The target is a homeodomain phBC6A51-type domain-containing protein from Dysgonomonas, and the sequence here may be just one domain of it. The site is a mostly helical surface with an adjoining loop, where acidic side chains mix with hydrophobic ones.

Target sequence: MKYTNKTATRIIEMIEQDLFGVSEICKIVNINPKTFYHWKKTRPEFNEAVDNAITLREETLVASARIGLKQLLEGYVQKIIEH

The binder is an antibody Fv, numbered sequentially along each chain. Its starting sequence is: VH: EVQLQQSGAELVKPGASVKLSCTASGFTLTRIILHWVKQRPEQGLEWIGRINPRSGPTKYDPKFQGKATITADTSSNTAYLQLSSLTSEDTAVYYCARDYHLYYWGQGTTLTVSS VL: DIVLTQSQKFMSTSVGDRVSVTCKASQNILFFLAWYQQKPGQSPKALIYSSSRRESGVPDRFTGSGSGTDFTLTISNVQSEDLAEYFCQQSLSLIYTFGGGTKLEIK

This is the structural model for those sequences.
Amino acid sequence: MKYTNKTATRIIEMIEQDLFGVSEICKIVNINPKTFYHWKKTRPEFNEAVDNAITLREETLVASARIGLKQLLEGYVQKIIEH
Amino acid sequence: EVQLQQSGAELVKPGASVKLSCTASGFTLTRIILHWVKQRPEQGLEWIGRINPRSGPTKYDPKFQGKATITADTSSNTAYLQLSSLTSEDTAVYYCARDYHLYYWGQGTTLTVSS
Amino acid sequence: DIVLTQSQKFMSTSVGDRVSVTCKASQNILFFLAWYQQKPGQSPKALIYSSSRRESGVPDRFTGSGSGTDFTLTISNVQSEDLAEYFCQQSLSLIYTFGGGTKLEIK
């Protein structure tokens, strides 16, 4: 699977939205998990973007994602209901 | 009406400290990420840092480490920017802005550091 | 540090024209670029995030494009109220940086 800005950004978007784990994301974009970690190791921008996306998830920041659709109220309400 | 209302203009002497405020109305501060941005005419916009007011974590541009301290008081729905050891380089307009892509900005606070 | 360069400090145009403001990143920032408009005497206003997504309420004559290192804000059918300074900003890093700005003058 070729690394592209589009594929990388799609992966980051899915991480930020907290809908899927890494293994599920890899299946969706049709890459091996080894490829994901290889890209993290070899692509500084991908590595930083993944770490930032994980930070967004861990802080439960519902205000907005950096690159996703603006999911203010809907995303926030869904996370509150689940907890 | 949703607003980020910033404190009034400040005139301070070099070496002093100042604490600027940014009060949210129409929403609770704990629902957003709050950023501070410095603007000087010749230097443009400089991101200072951010705070997650709900849980407290901050992040700063290294240029502002030791210069700036960002805090929040959730009971008063107010975020603060403290600037220490003021110099003429700190003369600027300071904005607070909310969320990760800086969706909404306060009106700005002019800080003048004059010897 | 991720440096954003807006090579045109000043641009001049007329009502009805099409103009493009450019922003070049010092490294690949994927699609993590935003555009802001600052009218004289006002705070910055968010226009575009994620390179091409308009903020709510922003007229469709404002379009963003690009990824990686080269980004463009295009203003079609320029209006007199578009007199402003335009800034790009990256959020690939947790440490945000801004471009130097482009002042658009309307004849």

All structures and binding effects here are model predictions, and experiments might show something different.

## Heavy-chain 100 and light-chain 93

What happens with heavy-chain Tyr100→Trp + light-chain Ser93→Thr? The mutant is expected to be a weaker binder than the starting design, which remains the running best.

In CDR-H3, Tyr100 rests against the target's Leu56 and Arg66. Trp keeps Leu56, trades Arg66 for Leu61 and Ser64, and hydrogen-bonds to the Ser64 backbone. In CDR-L3, Thr93 still touches the target's Glu48 but lacks serine's hydrogen bond to it. Either the added bulk or the lost bond could be responsible.

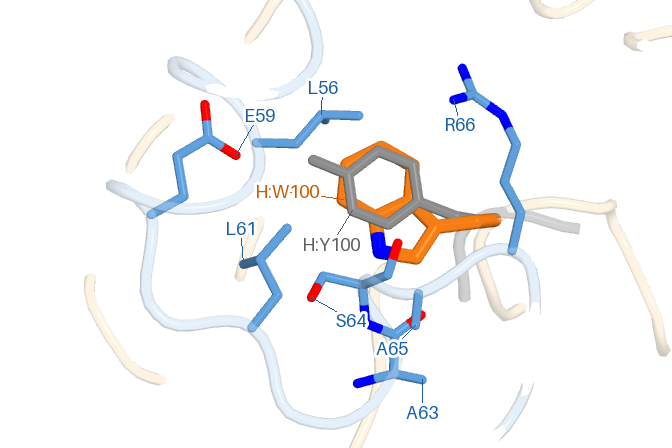
Heavy-chain Tyr100→Trp near the target's Leu56, Leu61, Ser64 and Arg66, with the old side chain gray, the new one orange and target residues blue. These views use one predicted model apiece and draw its polar contacts as dashes; a bond that most other predictions lack is treated as absent in the text.

## Light-chain 32

How does light-chain Phe32→Trp fare? It is predicted to diminish binding sharply, so Phe stays.

This CDR-L1 ring lies against the target's Ile12, Arg66 and Ile67. With Trp, no reliable bound arrangement emerges. Perhaps the double ring is too large for the space.

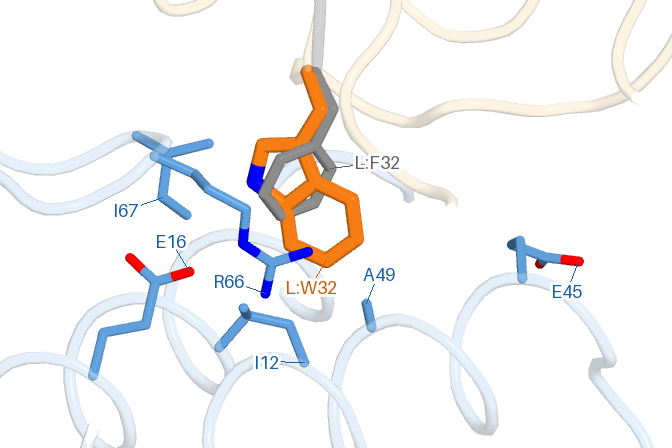
Light-chain Phe32→Trp, laid onto the earlier design's pose, with the target's Ile12, Arg66 and Ile67.

## Light-chain 31

What about light-chain Phe31→Tyr, next door? The predicted effect is neutral, and the running best is unchanged.

Phe31 touches the target's Asn5 and Thr9, and Tyr adds Lys6. The binder shifts, bringing light-chain Leu94 against the target's Leu56. The hydroxyl seems tolerated, but the new contacts bring no clear benefit.

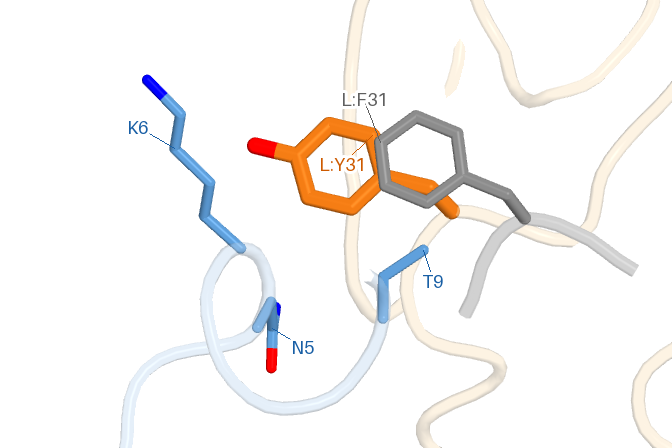
Light-chain Phe31→Tyr beside the target's Asn5, Lys6 and Thr9.

## Heavy-chain 54 and 101

What comes of heavy-chain Arg54→His + His101→Arg? This mutant is expected to be a stronger binder and becomes the running best.

In CDR-H2, Arg54 hydrogen-bonds to the target's backbone at Glu59 and Thr60, whereas His54 leans on Ala63 and Arg66. His101 only grazes the target's Ala65, and Arg101 has no lasting contact. The binder also resettles: light-chain Phe31 gains a backbone hydrogen bond to the target's Thr9, and light-chain Phe32 now touches that residue too. The gain may come from this new seating, and neither replacement can be credited alone.

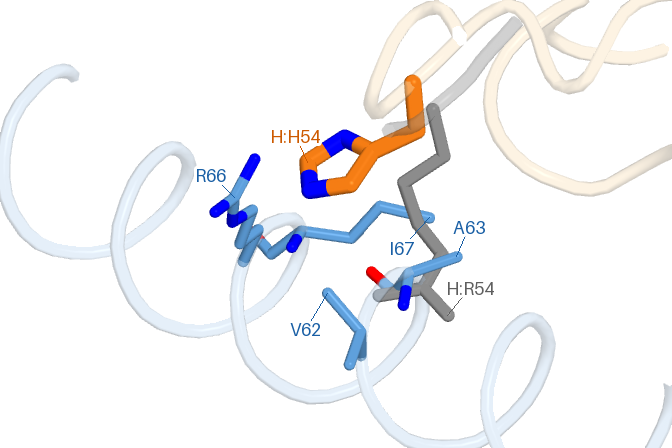
Heavy-chain Arg54→His, with the old binder laid onto the new pose, near the target's Val62, Ala63 and Arg66.

## Heavy-chain 31

Does heavy-chain Arg31→Asn make a difference? Predicted binding is about the same, and Arg is kept.

Arg31, in CDR-H1, touches the target's Ile67, while Asn makes no consistent contact. That touch apparently contributes little.

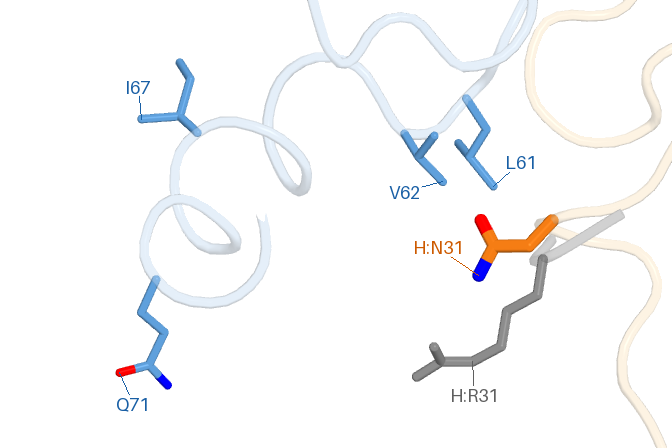
Heavy-chain Arg31→Asn near the target's Val62 and Ile67.

## Heavy-chain 54 and light-chain 96

Where does heavy-chain His54→Arg + light-chain Tyr96→Phe lead? The predicted effect is negative, and neither replacement is kept.

The binder shifts, and Arg54 lies against the target's Leu61 instead of Ala63 and Arg66, without recovering its original hydrogen bonds. Position 96, in CDR-L3, has no stable hold on the target either way. This hints that His suits position 54, though an indirect effect of Phe96 cannot be excluded.

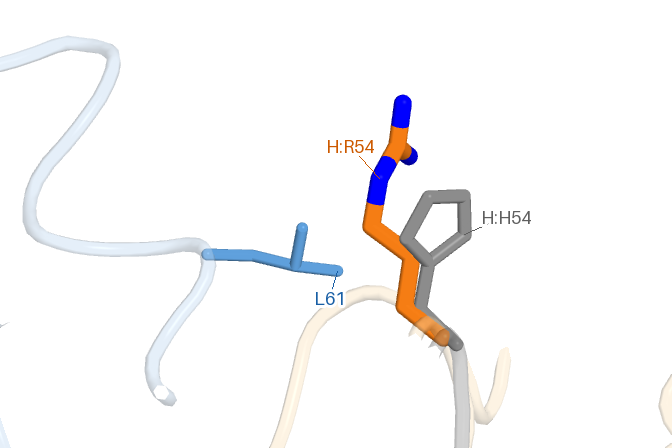
Heavy-chain His54→Arg, with the old binder laid onto the new pose, beside the target's Leu61.

## Light-chain 92

What does light-chain Leu92→Phe do? It is predicted to boost binding, and the mutant takes over as the running best.

Leu92, in CDR-L3, touches the target's Glu45 and makes a backbone hydrogen bond to Asn52. Phe preserves both and extends over Glu48 and Ala49. Elsewhere, light-chain Gln27 gains a hydrogen bond to the target's Glu48, and light-chain Phe32 reaches Glu13. Glutamates have nonpolar stems beneath their charged tips, and a flat ring probably covers these better than leucine does.

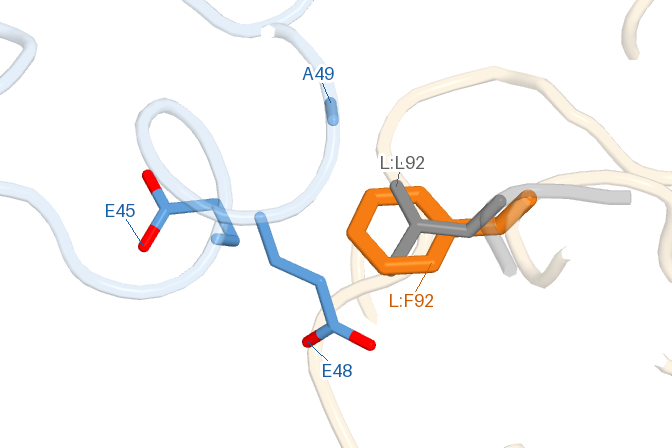
Light-chain Leu92→Phe against the target's Glu45, Glu48 and Ala49.

## Light-chain 32 again

How much does the hydroxyl in light-chain Phe32→Tyr matter? The mutant is expected to be a far weaker binder and is set aside.

Phe32 now sits on the target's Thr9, Ile12 and Glu13. Tyr hydrogen-bonds to Glu16 but loses Glu13, and the backbone bond from light-chain Phe31 to Thr9 disappears. Accommodating the hydroxyl may pull the loop out of place, costing more than the new bond repays.

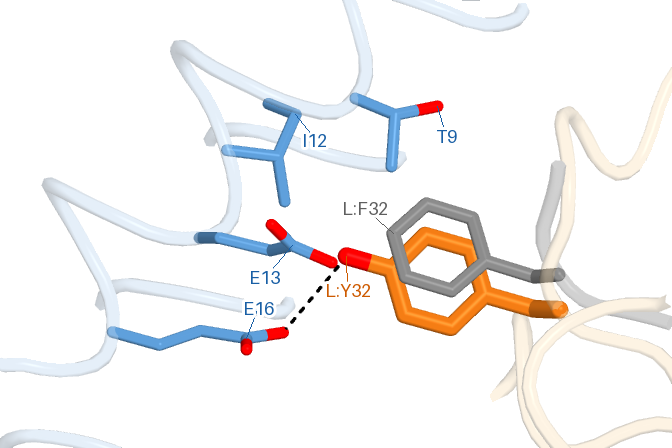
Light-chain Phe32→Tyr among the target's Thr9, Ile12, Glu13 and Glu16.

## A smaller side chain at light-chain 32

And if the ring is removed, with light-chain Phe32→Ala? The predicted effect is strongly negative, so the running best stands.

No convincing complex is found. A methyl group presumably cannot cover the target's Thr9, Ile12 and Glu13. Together with Trp and Tyr, this suggests a close fit for phenylalanine's size and nonpolar edge.

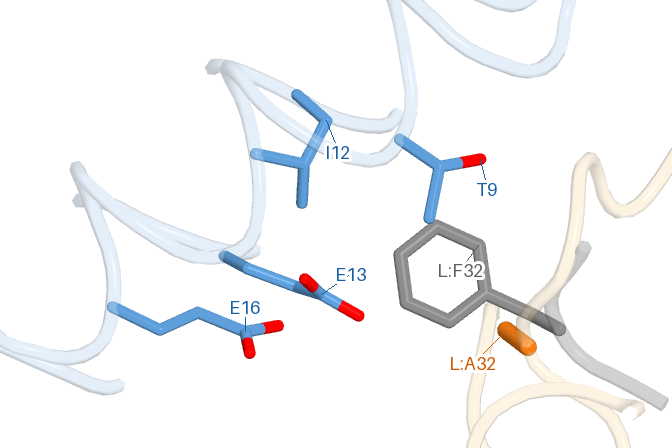
Light-chain Phe32→Ala with the target's Thr9, Ile12, Glu13 and Glu16.

## Light-chain 92 again

How is light-chain Phe92→Tyr received? It is predicted to diminish binding greatly, and Phe remains.

Tyr retains the ring's contacts and the backbone bond to the target's Asn52, and adds hydrogen bonds to Glu48 and the Glu45 backbone. These contacts do not explain the loss. One possibility is that stripping water from the polar groups costs more than the bonds return.

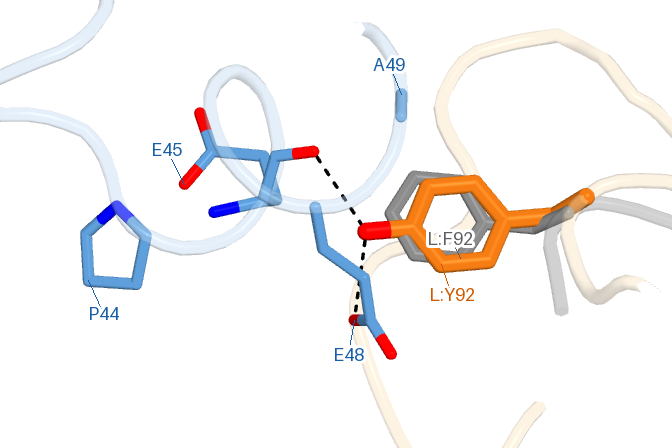
Light-chain Phe92→Tyr beside the target's Pro44, Glu45, Glu48 and Ala49.

## Heavy-chain 100

What follows from heavy-chain Tyr100→Leu? The predicted effect is positive, making this mutant the running best.

By this stage Tyr100 has no persistent contact with the target. Leu settles against the target's Leu56, and heavy-chain Ile33 gains contact with Thr60. A compact hydrophobic side chain seems to fit here more readily than a large aromatic one.

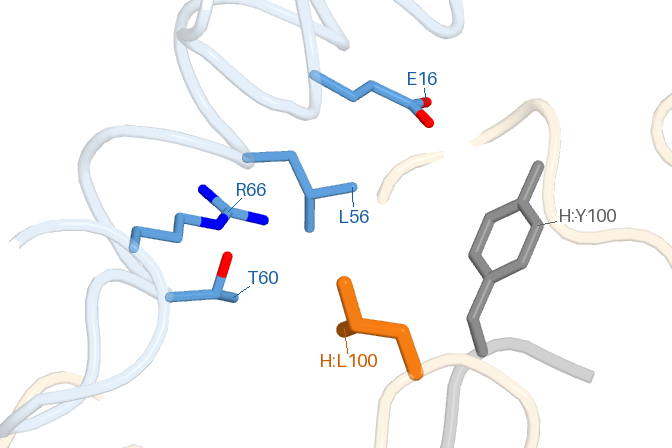
Heavy-chain Tyr100→Leu near the target's Leu56, Thr60 and Arg66.

## Heavy-chain 100 and light-chain 32

What is the effect of heavy-chain Leu100→Glu + light-chain Phe32→Asp? A much weaker binder is expected, and both replacements are dropped.

Leu100 covers the target's Leu56, and Phe32 its Thr9, Ile12 and Glu13, but the mutant cannot be placed with any certainty. Negative charges are plausibly poor partners for hydrophobic patches bordered by glutamates. Losing Phe32 could suffice, so the share due to Glu100 is unknown.

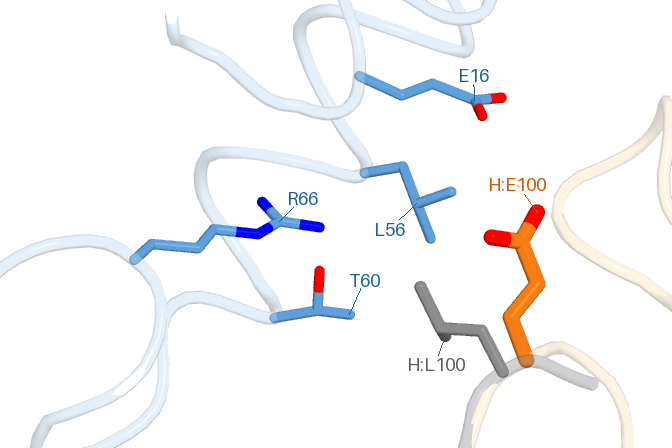
Heavy-chain Leu100→Glu, laid onto the earlier design's pose, near the target's Glu16, Leu56 and Arg66.

## Heavy-chain 33

Does the single carbon removed by heavy-chain Ile33→Val count? The replacement is predicted to diminish binding, so Ile is retained.

Ile33, in CDR-H1, reaches the target's loop at Thr60 and Val62. Val holds neither, and heavy-chain His54 loses its own contact with Val62. The extra length probably helps keep that loop against the heavy chain.

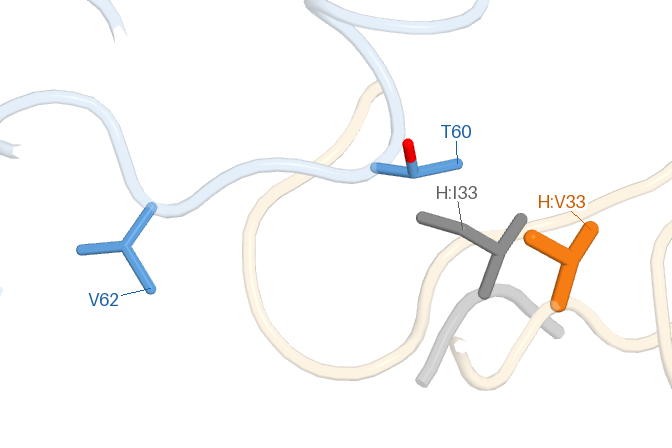
Heavy-chain Ile33→Val facing the target's Thr60 and Val62.

## Light-chain 31 again

How does a flexible chain compare with a ring in light-chain Phe31→Met? The mutant is expected to be a stronger binder, and it becomes the running best.

Both residues touch the target's Asn5, Lys6 and Thr9 and make the backbone hydrogen bond to Thr9, so the contacts leave the gain unexplained. Methionine may simply follow the helix surface more closely than Phe or Tyr can.

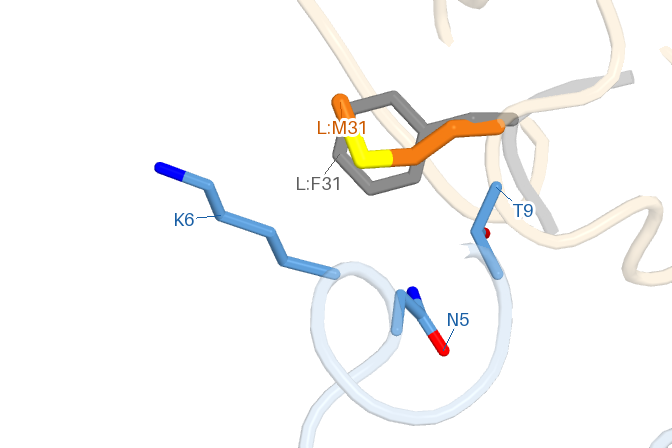
Light-chain Phe31→Met along the target's Asn5, Lys6 and Thr9.

## Light-chain 27

What does a positive charge bring in light-chain Gln27→Lys? Predicted binding hardly changes, and Gln stays.

At this CDR-L1 position, a hydrogen bond to the target's Glu48 becomes a salt bridge. Water may screen the charges enough to make the two interactions worth about the same.

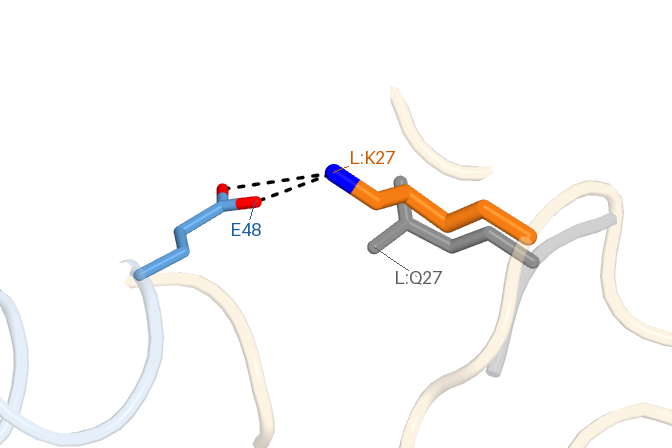
Light-chain Gln27→Lys beside the target's Glu48.

## Heavy-chain 31 again

What if a side chain goes altogether, as in heavy-chain Arg31→Gly? The predicted effect is neutral, leaving the running best as it is.

Arg31 now only brushes the target's Val62 and Ala65, and Gly just skims Ile67. As with Asn, the position appears peripheral.

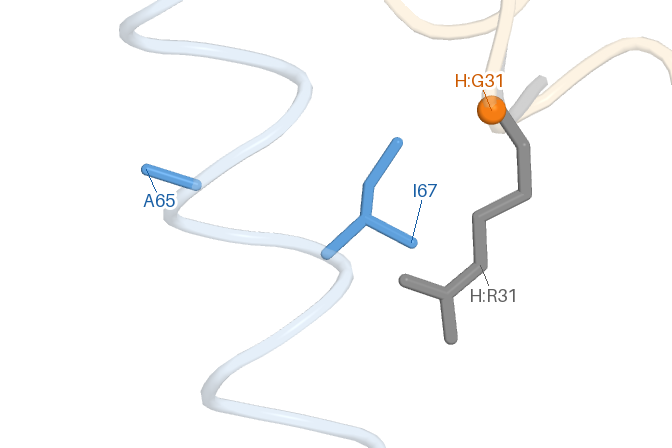
Heavy-chain Arg31→Gly near the target's Ala65 and Ile67.

## What the target wants

The best design overall carries heavy-chain Arg54→His + Tyr100→Leu + His101→Arg and light-chain Phe31→Met + Leu92→Phe. It is expected to be a far stronger binder than the starting design, and its interface is modelled with confidence.

Final sequence: VH: EVQLQQSGAELVKPGASVKLSCTASGFTLTRIILHWVKQRPEQGLEWIGRINPHSGPTKYDPKFQGKATITADTSSNTAYLQLSSLTSEDTAVYYCARDLRLYYWGQGTTLTVSS VL: DIVLTQSQKFMSTSVGDRVSVTCKASQNILMFLAWYQQKPGQSPKALIYSSSRRESGVPDRFTGSGSGTDFTLTISNVQSEDLAEYFCQQSFSLIYTFGGGTKLEIK

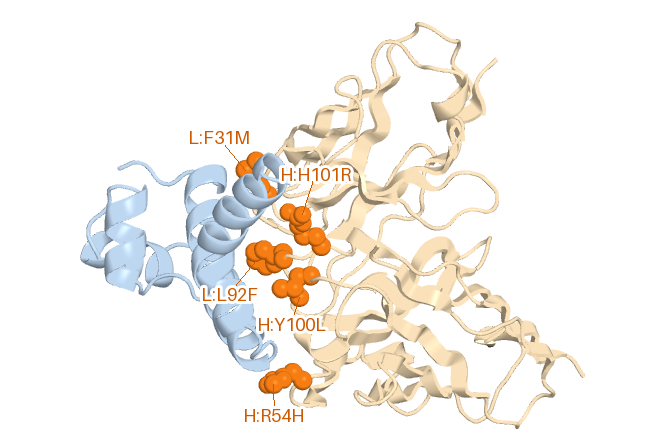
The whole final complex, with the target pale blue, the binder pale orange and side chains that differ from the start as orange spheres.

The predictions favor well-fitted nonpolar side chains on the target's helices. On the light chain, that means Phe32 over the target's Thr9, Ile12 and Glu13, Phe92 over Glu45, Glu48 and Ala49, and flexible Met31 along Asn5, Lys6 and Thr9. On the heavy chain, they favor Leu100 against the target's Leu56 and Ile33 reaching Thr60. Heavy-chain His54, on the target's Val62, is favored too, though its benefit is seen only together with Arg101.

Heavy-chain Arg50 and light-chain Arg53 form salt bridges with the target's Glu59 and Glu13, respectively, while light-chain Leu30 and Leu94 add packing, but none of these is tested. Heavy-chain 31 and light-chain 27 tolerate the alternatives tried.

The predictions argue against enlarging, shrinking or charging light-chain Phe32, against shortening heavy-chain Ile33, and against adding a hydroxyl to light-chain Phe32 or Phe92, even when it makes new hydrogen bonds.